# Mutating a nanobody against an NfeD-like protein

The target is an NfeD-like C-terminal domain-containing protein from Oscillatoriales.

Target sequence: MPQAIEFLGESGMFFSNDKPELFSEAIEGVVEETISSLQPGRVRCFGSYWPAQLYKVECQVTLIPEQTVCIVGRVGITLLVMPR

Starting nanobody, numbered sequentially along the chain: QVQLVESGGGLVQAGGSLRLSCAVSGRTSSIDAMGWFRQAPGKEREFVATIFWKFGIPLYADSVKGRFTISRDTAKNMVFLQMNSLKIEDTALYYCAVTLEDDDGFLNDPNSVNYWGQGTQVTVSS

Computed backbone of the complex, before any changes:
Amino acid sequence: MPQAIEFLGESGMFFSNDKPELFSEAIEGVVEETISSLQPGRVRCFGSYWPAQLYKVECQVTLIPEQTVCIVGRVGITLLVMPR
Amino acid sequence: QVQLVESGGGLVQAGGSLRLSCAVSGRTSSIDAMGWFRQAPGKEREFVATIFWKFGIPLYADSVKGRFTISRDTAKNMVFLQMNSLKIEDTALYYCAVTLEDDDGFLNDPNSVNYWGQGTQVTVSS
């Protein structure tokens, strides 16, 4: 859960961490909802469903339901995926 | 900084094969991807293939998918492009490219490339 709190003074500054965190190894997942560079979707991994988006791939790539993908990292609860 | 050295270009008949190589040296610890782009006369530099460095995951332009194969050797910091079933329209100057991890750009966008090689010419004749 991201939180931003605005304070008066120096000691009250907060920021959210939204940088990609790459995993130590890629994980196999299966597309549940279509993923494209314009539209995040969902993947299933280990019996759970996760929001998912392409990792640094510009347009012309679409991952469709039942397609196997490589899960390479995350930003928050959103998984970062690439074509298998 | 990073230096790129391409090799393997040349003249080949249509239907033939070539293998391009690119070695990277210098500060290589933050490579996100290495790949190949090409530029034909009078055209813009276009994406051919790239490989996400950490996991070896390839991406291909539609025009080359099934004919070209990109691969890597992480121990030697090299990337390779095996080009099969070459067509006359594959004639171009082929550039090795490096994209760094701390860039917000896309792995398949020439405008996101941090370092370019000097290029190696591939000419496909009928």
């Amino acid at each position: 859960m991201p939180q931003a709190i605005e304070f008066l003074g120096e000691s009250g500054m907060f920021f959210s961490n939204d940088k990609p965190e790459l995993f130590s190894e890629a994980i196999e997942g299966v597309v549940e909802e279509t993923i494209s560079s314009l539209q995040p979707g969902r993947v299933r991994c280990f019996g759970s469903y996760w929001p998912a988006q392409l990792y640094k791939v510009e347009c012309q790539v679409t991952l469709i339901p039942e397609q196997t993908v490589c899960i390479v990292g995350r930003v928050g609860i959103t998984l970062l995926v690439m074509p298998r | 900084q990073v230096q790129l050295v391409e090799s393997g270009g040349g003249l080949v008949q249509a239907g033939g094969s070539l293998r391009l190589s690119c070695a990277v040296s210098g500060r290589t610890s933050s490579i996100d991807a290495m790949g190949w782009f090409r530029q034909a006369p009078g055209k813009e530099r276009e994406f051919v293939a790239t490989i996400f460095w950490k996991f070896g995951i390839p991406l291909y332009a539609d025009s080359v998918k099934g004919r070209f194969t990109i691969s890597r050797d992480t121990a030697k910091n090299m990337v390779f492009l095996q080009m099969n079933s070459l067509k006359i329209e594959d004639t171009a100057l082929y550039y090795c490219a490096v994209t760094l991890e701390d860039d917000d750009g896309f792995l398949n966008d020439p405008n996101s490339v941090n370092y370019w090689g000097q290029g190696t010419q591939v000419t496909v004749s009928s």

All structures and binding outcomes here are computed predictions, and none has been measured.

## Candidate 1

Q: What does F106R do in the binder's CDR3?

A: It comes out ahead in the prediction and becomes the baseline. Like phenylalanine, arginine lies against target Lys56, Val57 and Glu58, and its polar tip may better suit these charged surroundings. The backbone of binder Asp102 gains a hydrogen bond to target Lys56. CDR2 shifts too: Phe55 meets target Phe23, Lys54 loses its hydrogen bond to that residue's backbone, and Phe52 leaves target Leu22 and Val72.

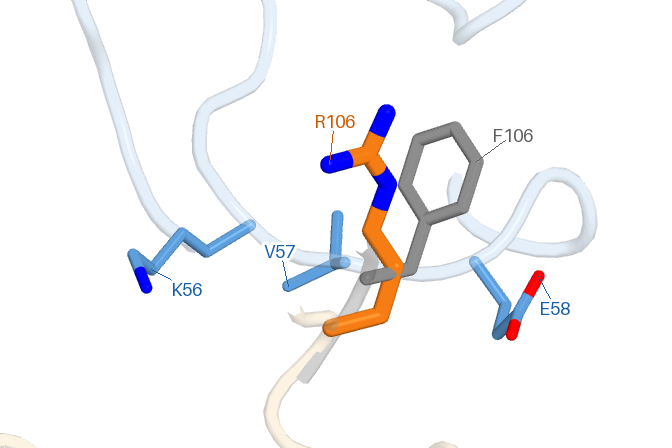
F106R beside target Lys56, Val57 and Glu58, with the old side chain gray, the new one orange and target residues blue. These views use one predicted model apiece and draw its polar contacts as dashes; some don't hold up in repeat predictions, and the text doesn't count them.

## Candidate 2

Q: How does K54S+L107E, spanning CDR2 and CDR3, fare?

A: It scores far below the baseline. Binder Lys54 had rested on target Leu22, and binder Leu107 on target Lys56, with a hydrogen bond between their backbones. The variant cannot be placed reliably. Both mutations reduce nonpolar surface, but neither can be blamed individually.

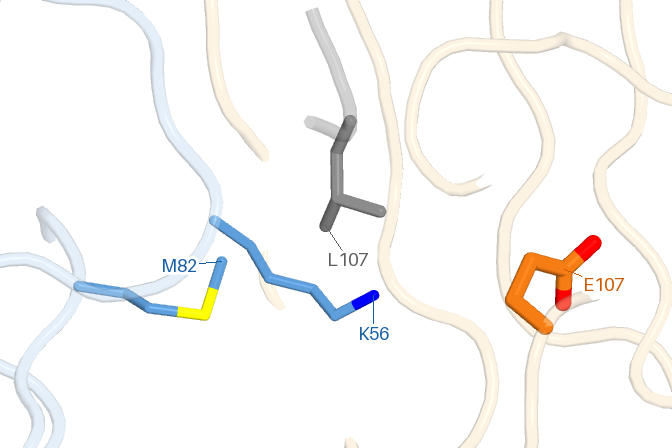
L107E, overlaid on the earlier design's pose, near target Lys56 and Met82.

## Candidate 3

Q: What about K54L alone?

A: It is a far poorer predicted binder. Leucine might seem a natural partner for target Leu22, which the lysine touches, yet no dependable complex emerges. Lysine's length or charge may matter, though that contact does not explain so large a drop.

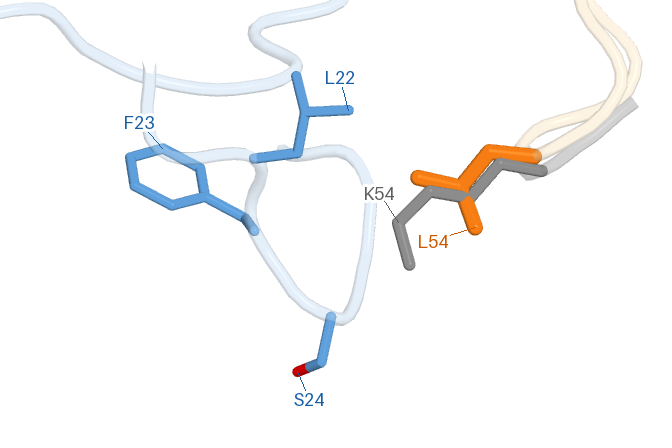
K54L near target Leu22, Phe23 and Ser24.

## Candidate 4

Q: What happens when D103T+D109T removes negative charge from CDR3?

A: The pair comes out far behind in the prediction, with no trustworthy binding arrangement. Binder Asp103 had no consistent target contact, while binder Asp109 sat against the like-charged target Glu58. Easing that repulsion might have helped, so the contacts leave this result unexplained.

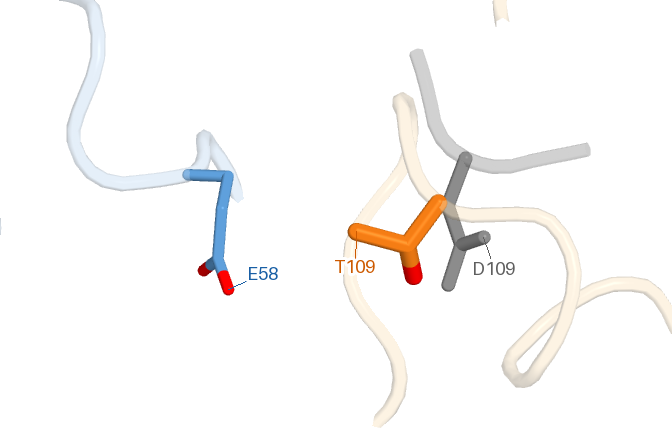
D109T beside target Glu58.

## Candidate 5

Q: How does I57V, which shortens a CDR2 side chain, compare?

A: It scores below the baseline. Isoleucine touches target Cys70, whereas valine touches both Cys70 and Met82. No partner is lost, so the cause is unclear, although the smaller side chain may fill this hydrophobic spot less snugly.

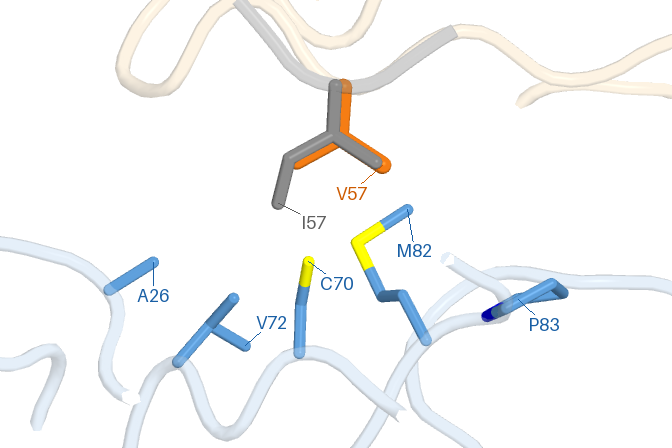
I57V among target Cys70, Val72 and Met82.

## Candidate 6

Q: What does R106Q do in CDR3?

A: It scores about level with the baseline, which keeps Arg106. Glutamine still lies against target Lys56 and Glu58, and trades contact with target Val57 for a hydrogen bond to the Glu58 backbone. A positive charge therefore seems unnecessary at this position.

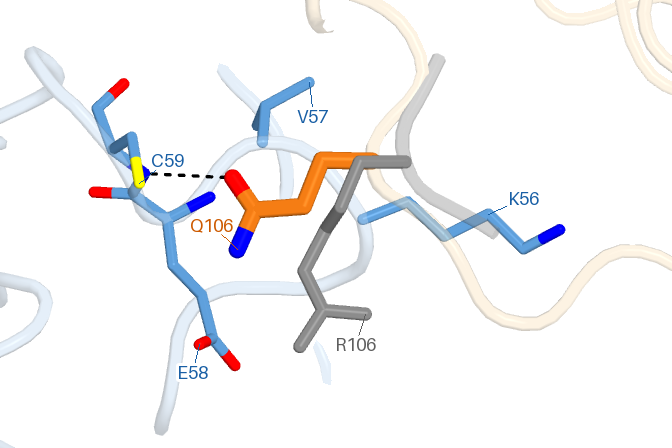
R106Q alongside target Lys56, Val57, Glu58 and Cys59.

## Candidate 7

Q: Where does T99I+R106Y land?

A: It is a better predicted binder, and both mutations join the baseline. Binder position 99 makes no stable target contact before or after. Tyrosine keeps arginine's contacts with target Lys56, Val57 and Glu58, and binder Ile57 now reaches target Met82. A ring with a polar tip may suit this stretch, but Ile99 could be helping from within the nanobody, so the credit cannot be assigned.

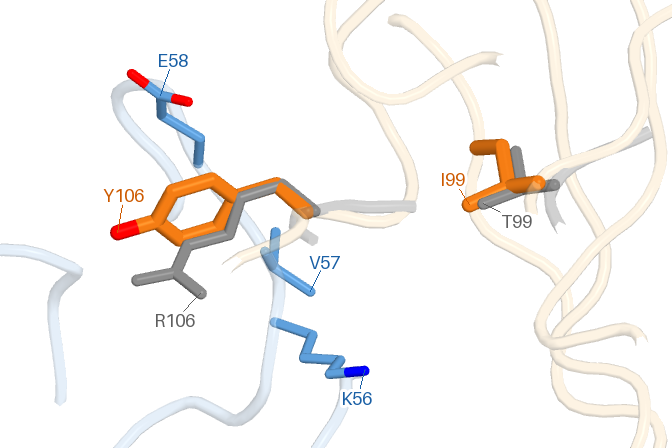
T99I+R106Y with target Lys56, Val57 and Glu58.

## Candidate 8

Q: What follows from D32Q+Y106K, in CDR1 and CDR3?

A: The design falls behind in the prediction. The salt bridge from binder Asp32 to target Lys56 becomes simple packing. Binder Lys106 keeps target Lys56 and Glu58 but loses Val57. New hydrogen bonds from the backbones of binder Asp103 and Gly105 to target Lys56 apparently do not compensate. Either mutation could be responsible, as each makes that target lysine's surroundings more positive.

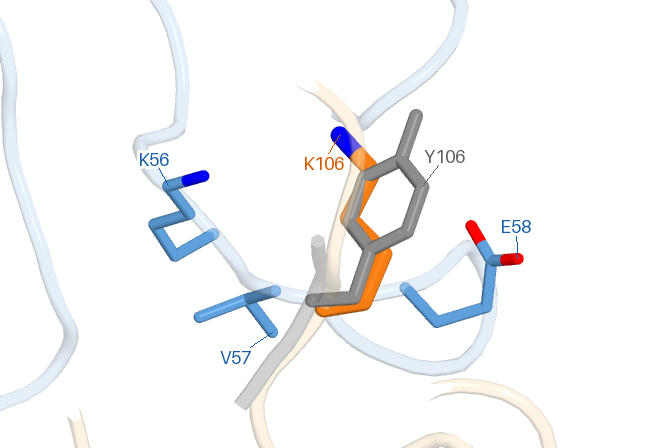
Y106K next to target Lys56, Val57 and Glu58.

## Candidate 9

Q: How does the hydrophobic exchange L59M play out in CDR2?

A: It scores far below the baseline. Leucine spans target Val57, Met82 and Pro83, while methionine keeps only Val57. Binder Asn108 also loses its contact with target Val57. Leucine's branched shape probably fits this patch in a way that a flexible, unbranched chain does not.

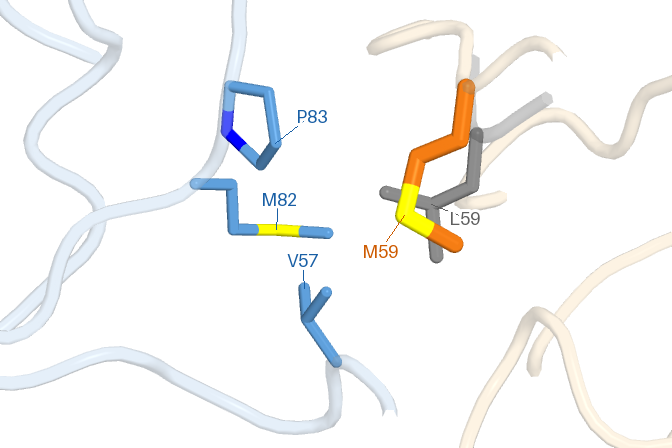
L59M facing target Val57, Met82 and Pro83.

## Candidate 10

Q: What is the effect of I57A+D103E?

A: The result is a poorer predicted binder. In CDR2, alanine keeps target Met82 but loses Cys70. In CDR3, Asp103 had only grazed target Lys56, whereas glutamate forms a salt bridge with target Lys19. Other contacts rearrange, with binder Leu107 moving from target Lys56 to Tyr55 and binder Pro58 meeting target Arg84. Lost packing at binder position 57 may outweigh the new salt bridge, which would agree with I57V.

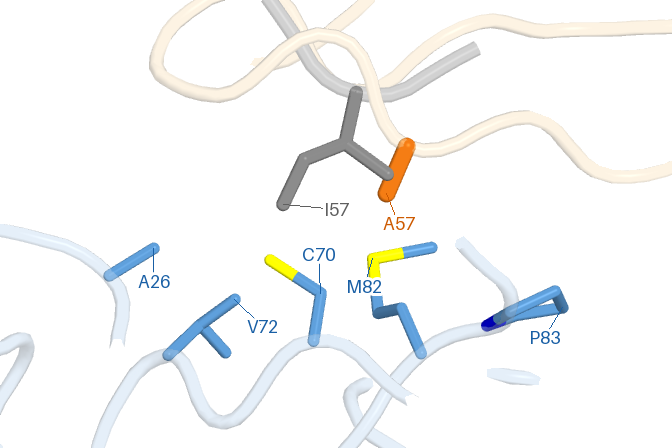
I57A among target Cys70, Val72 and Met82.

## Candidate 11

Q: What does a larger ring in CDR3, Y106W, bring?

A: It comes out behind in the prediction, so Tyr106 stays. Both rings lie against target Lys56, Val57 and Glu58, and the contacts do not explain the difference. Tyrosine's size or hydroxyl may be the better match.

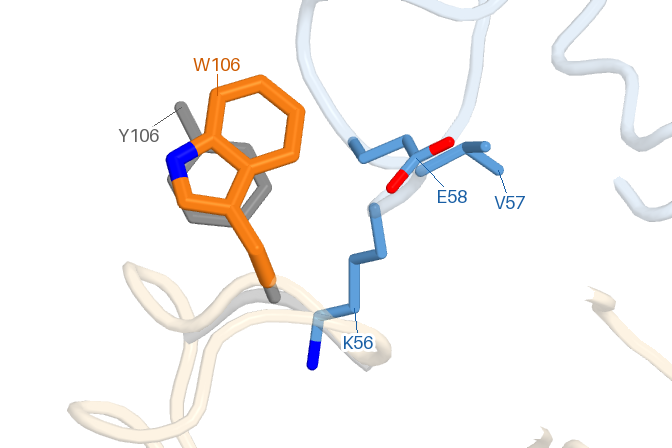
Y106W against target Lys56, Val57 and Glu58.

## Candidate 12

Q: How do the neighboring CDR3 mutations L107Y+N108F fare?

A: Together they score far below the baseline. Binder Tyr107 keeps leucine's packing and backbone hydrogen bond with target Lys56 and adds target Met82. Binder Phe108 still touches target Glu58, but loses asparagine's hydrogen bond to that residue's backbone and its contact with target Val57. These losses make N108F the likelier cause, though the tyrosine may contribute.

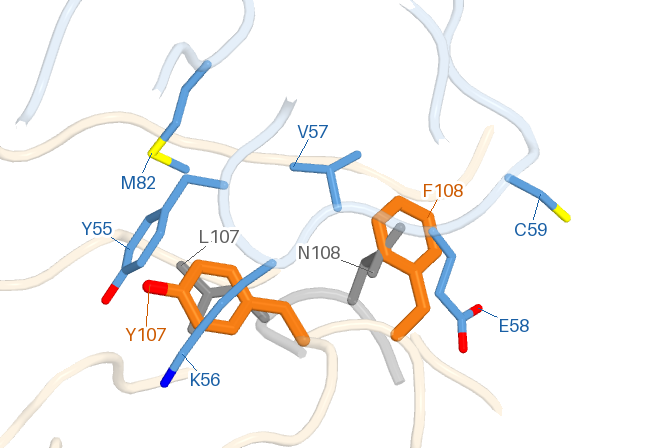
L107Y+N108F with target Lys56, Val57, Glu58 and Met82.

## Candidate 13

Q: And N108G by itself?

A: It is a poorer predicted binder than the baseline. Glycine only brushes target Glu58, without asparagine's hydrogen bond or its packing against target Val57. Binder Leu59 also loses target Met82, although binder Asp32 gains a hydrogen bond to target Tyr55. The asparagine side chain appears to help fasten CDR3 to this target loop.

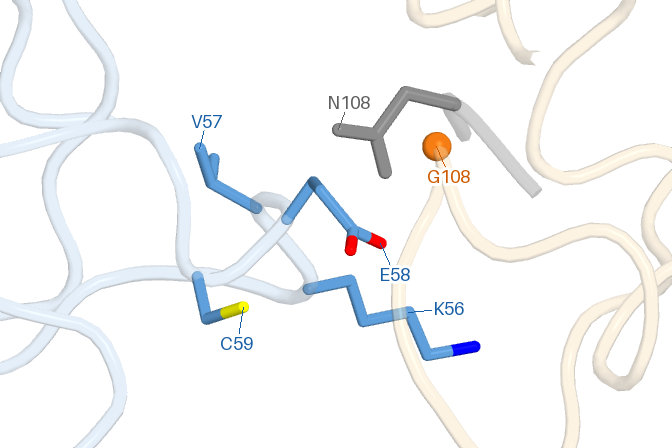
N108G beside target Val57, Glu58 and Cys59.

## Candidate 14

Q: What happens with I57F in CDR2?

A: The prediction puts it far behind. Isoleucine sits against target Cys70 and Met82, whereas the phenylalanine variant finds no convincing position on the target. The ring may be too bulky. Since valine also scores lower, the site seems to accept a narrow range of sizes.

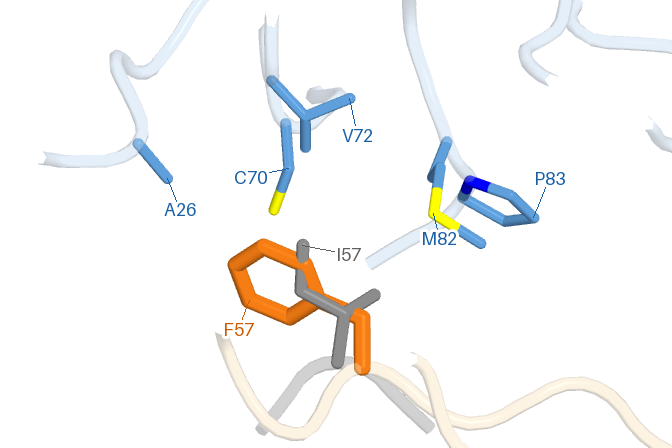
I57F near target Cys70, Val72 and Met82.

## Candidate 15

Q: How does F55I, also in CDR2, compare?

A: It is a much poorer predicted binder. The phenylalanine ring covers target Phe23, Glu25, Ala26 and Val72, and with isoleucine the placement of the nanobody becomes uncertain. A broad, flat side chain may be needed to reach across both loop and strand.

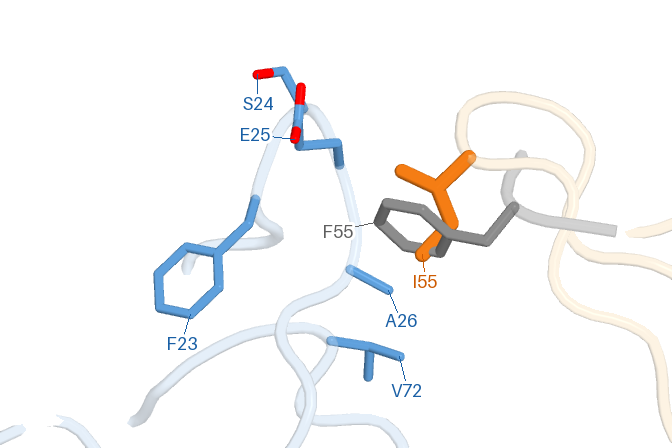
F55I with target Phe23, Glu25, Ala26 and Val72.

## Candidate 16

Q: What does L107F do in CDR3?

A: It scores above the baseline and is carried forward. Phenylalanine preserves leucine's packing and backbone-to-backbone hydrogen bond with target Lys56, and also reaches target Met82, which binder Leu59 gives up. Aromatic rings often pack well against methionine, which may explain the gain. Tyrosine makes the same contacts in candidate 12, but there it brings a hydroxyl and comes with N108F.

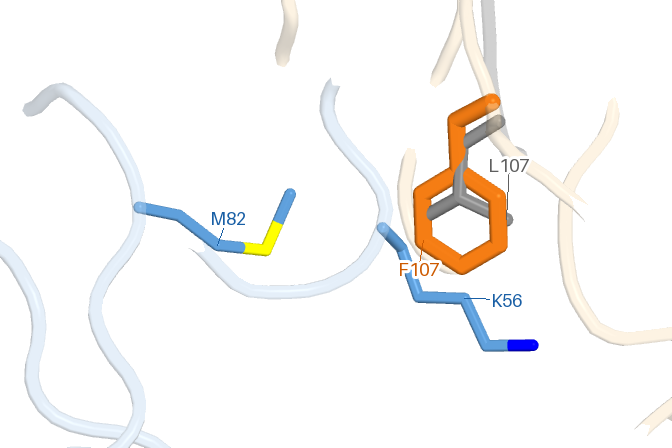
L107F beside target Lys56 and Met82.

## Candidate 17

Q: How does F55I fare now that the baseline carries Phe107?

A: It again comes out far behind in the prediction. This time the contacts can be seen: of target Phe23, Glu25, Ala26 and Val72, isoleucine retains only Ala26. Binder Lys54 also loses target Leu22. This supports the idea that the ring's breadth matters.

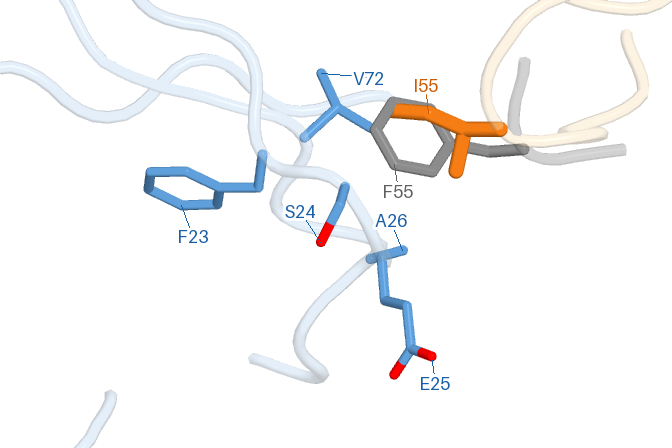
F55I near target Phe23, Glu25, Ala26 and Val72.

## Candidate 18

Q: What comes of adding a side chain to CDR3 with G105Y?

A: The variant scores below the baseline. Tyrosine packs against target Lys56, which glycine hardly reached, but that lysine loses its salt bridge with binder Asp32 and its hydrogen bond to the backbone of binder Asp102. The ring seems to displace polar interactions worth more than the packing it adds.

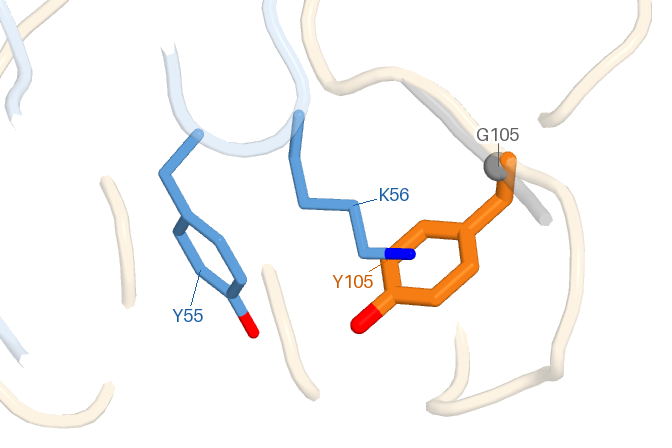
G105Y next to target Tyr55 and Lys56.

## Candidate 19

Q: Where does L59W in CDR2 land?

A: It is a far poorer predicted binder, and Leu59 stays. Tryptophan keeps target Val57 and Pro83 and adds Val61. However, binder Asn108 loses target Val57, as it does with L59M, and binder Lys54 exchanges target Leu22 for a hydrogen bond to the Phe23 backbone. Departing from leucine's shape may disturb the packing nearby.

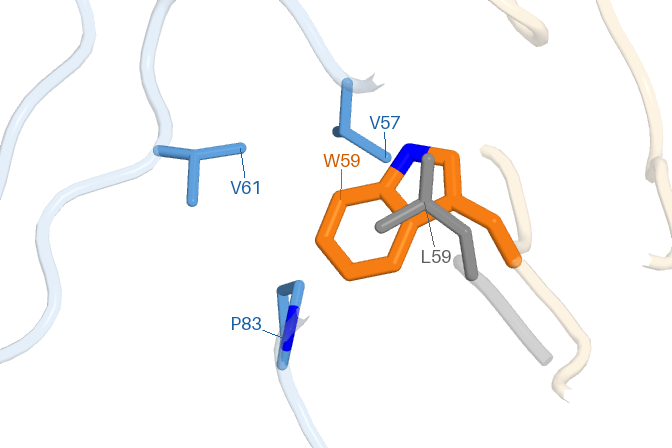
L59W facing target Val57, Val61 and Pro83.

## The final design and what the target wants

The best design carries T99I+F106Y+L107F relative to the start and is a far better predicted binder, with moderate confidence in its modelled interface.

Final sequence: QVQLVESGGGLVQAGGSLRLSCAVSGRTSSIDAMGWFRQAPGKEREFVATIFWKFGIPLYADSVKGRFTISRDTAKNMVFLQMNSLKIEDTALYYCAVILEDDDGYFNDPNSVNYWGQGTQVTVSS

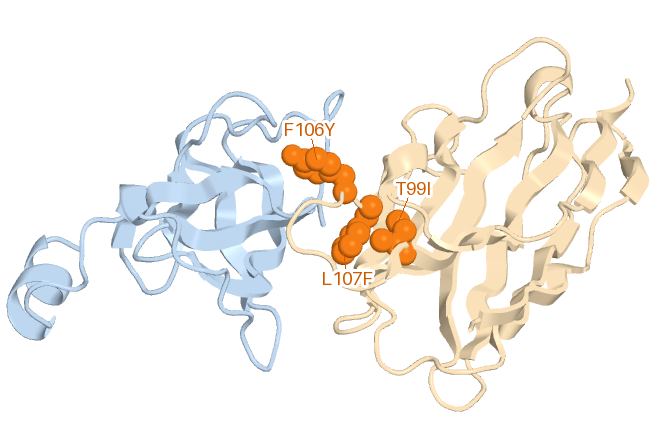
The whole final complex, with the target pale blue, the binder pale orange and side chains that differ from the start as orange spheres.

The predictions favor a closely fitted, largely hydrophobic CDR2. Binder Phe55 supplies a broad ring over target Phe23, Glu25, Ala26 and Val72. Medium, branched side chains suit binder positions 57 and 59, with isoleucine against target Cys70 and Met82 and leucine against target Val57 and Pro83. Binder Lys54 is best kept beside target Leu22. Binder Phe52 contacts target Tyr55, Val72 and Met82, though no alternative is tested.

Around the target loop from Lys56 to Glu58, the predictions favor aromatic packing combined with polar bonds. Binder Tyr106 lies along the loop, and binder Phe107 bonds to its backbone while reaching target Met82. Target Lys56 is held by binder Asp32 and the backbone of binder Asp102, while binder Asn108 offers a small amide to the backbone of target Glu58. The separate contribution of binder Ile99 is unknown.

The predictions argue against shrinking or enlarging binder Ile57, replacing binder Lys54, Phe55, Leu59 or Asn108, putting tryptophan at position 106, adding bulk at Gly105, or removing Asp103 and Asp109 together. Added contact with this target seems to help mainly when the existing salt bridge, hydrogen bonds and close fit survive it.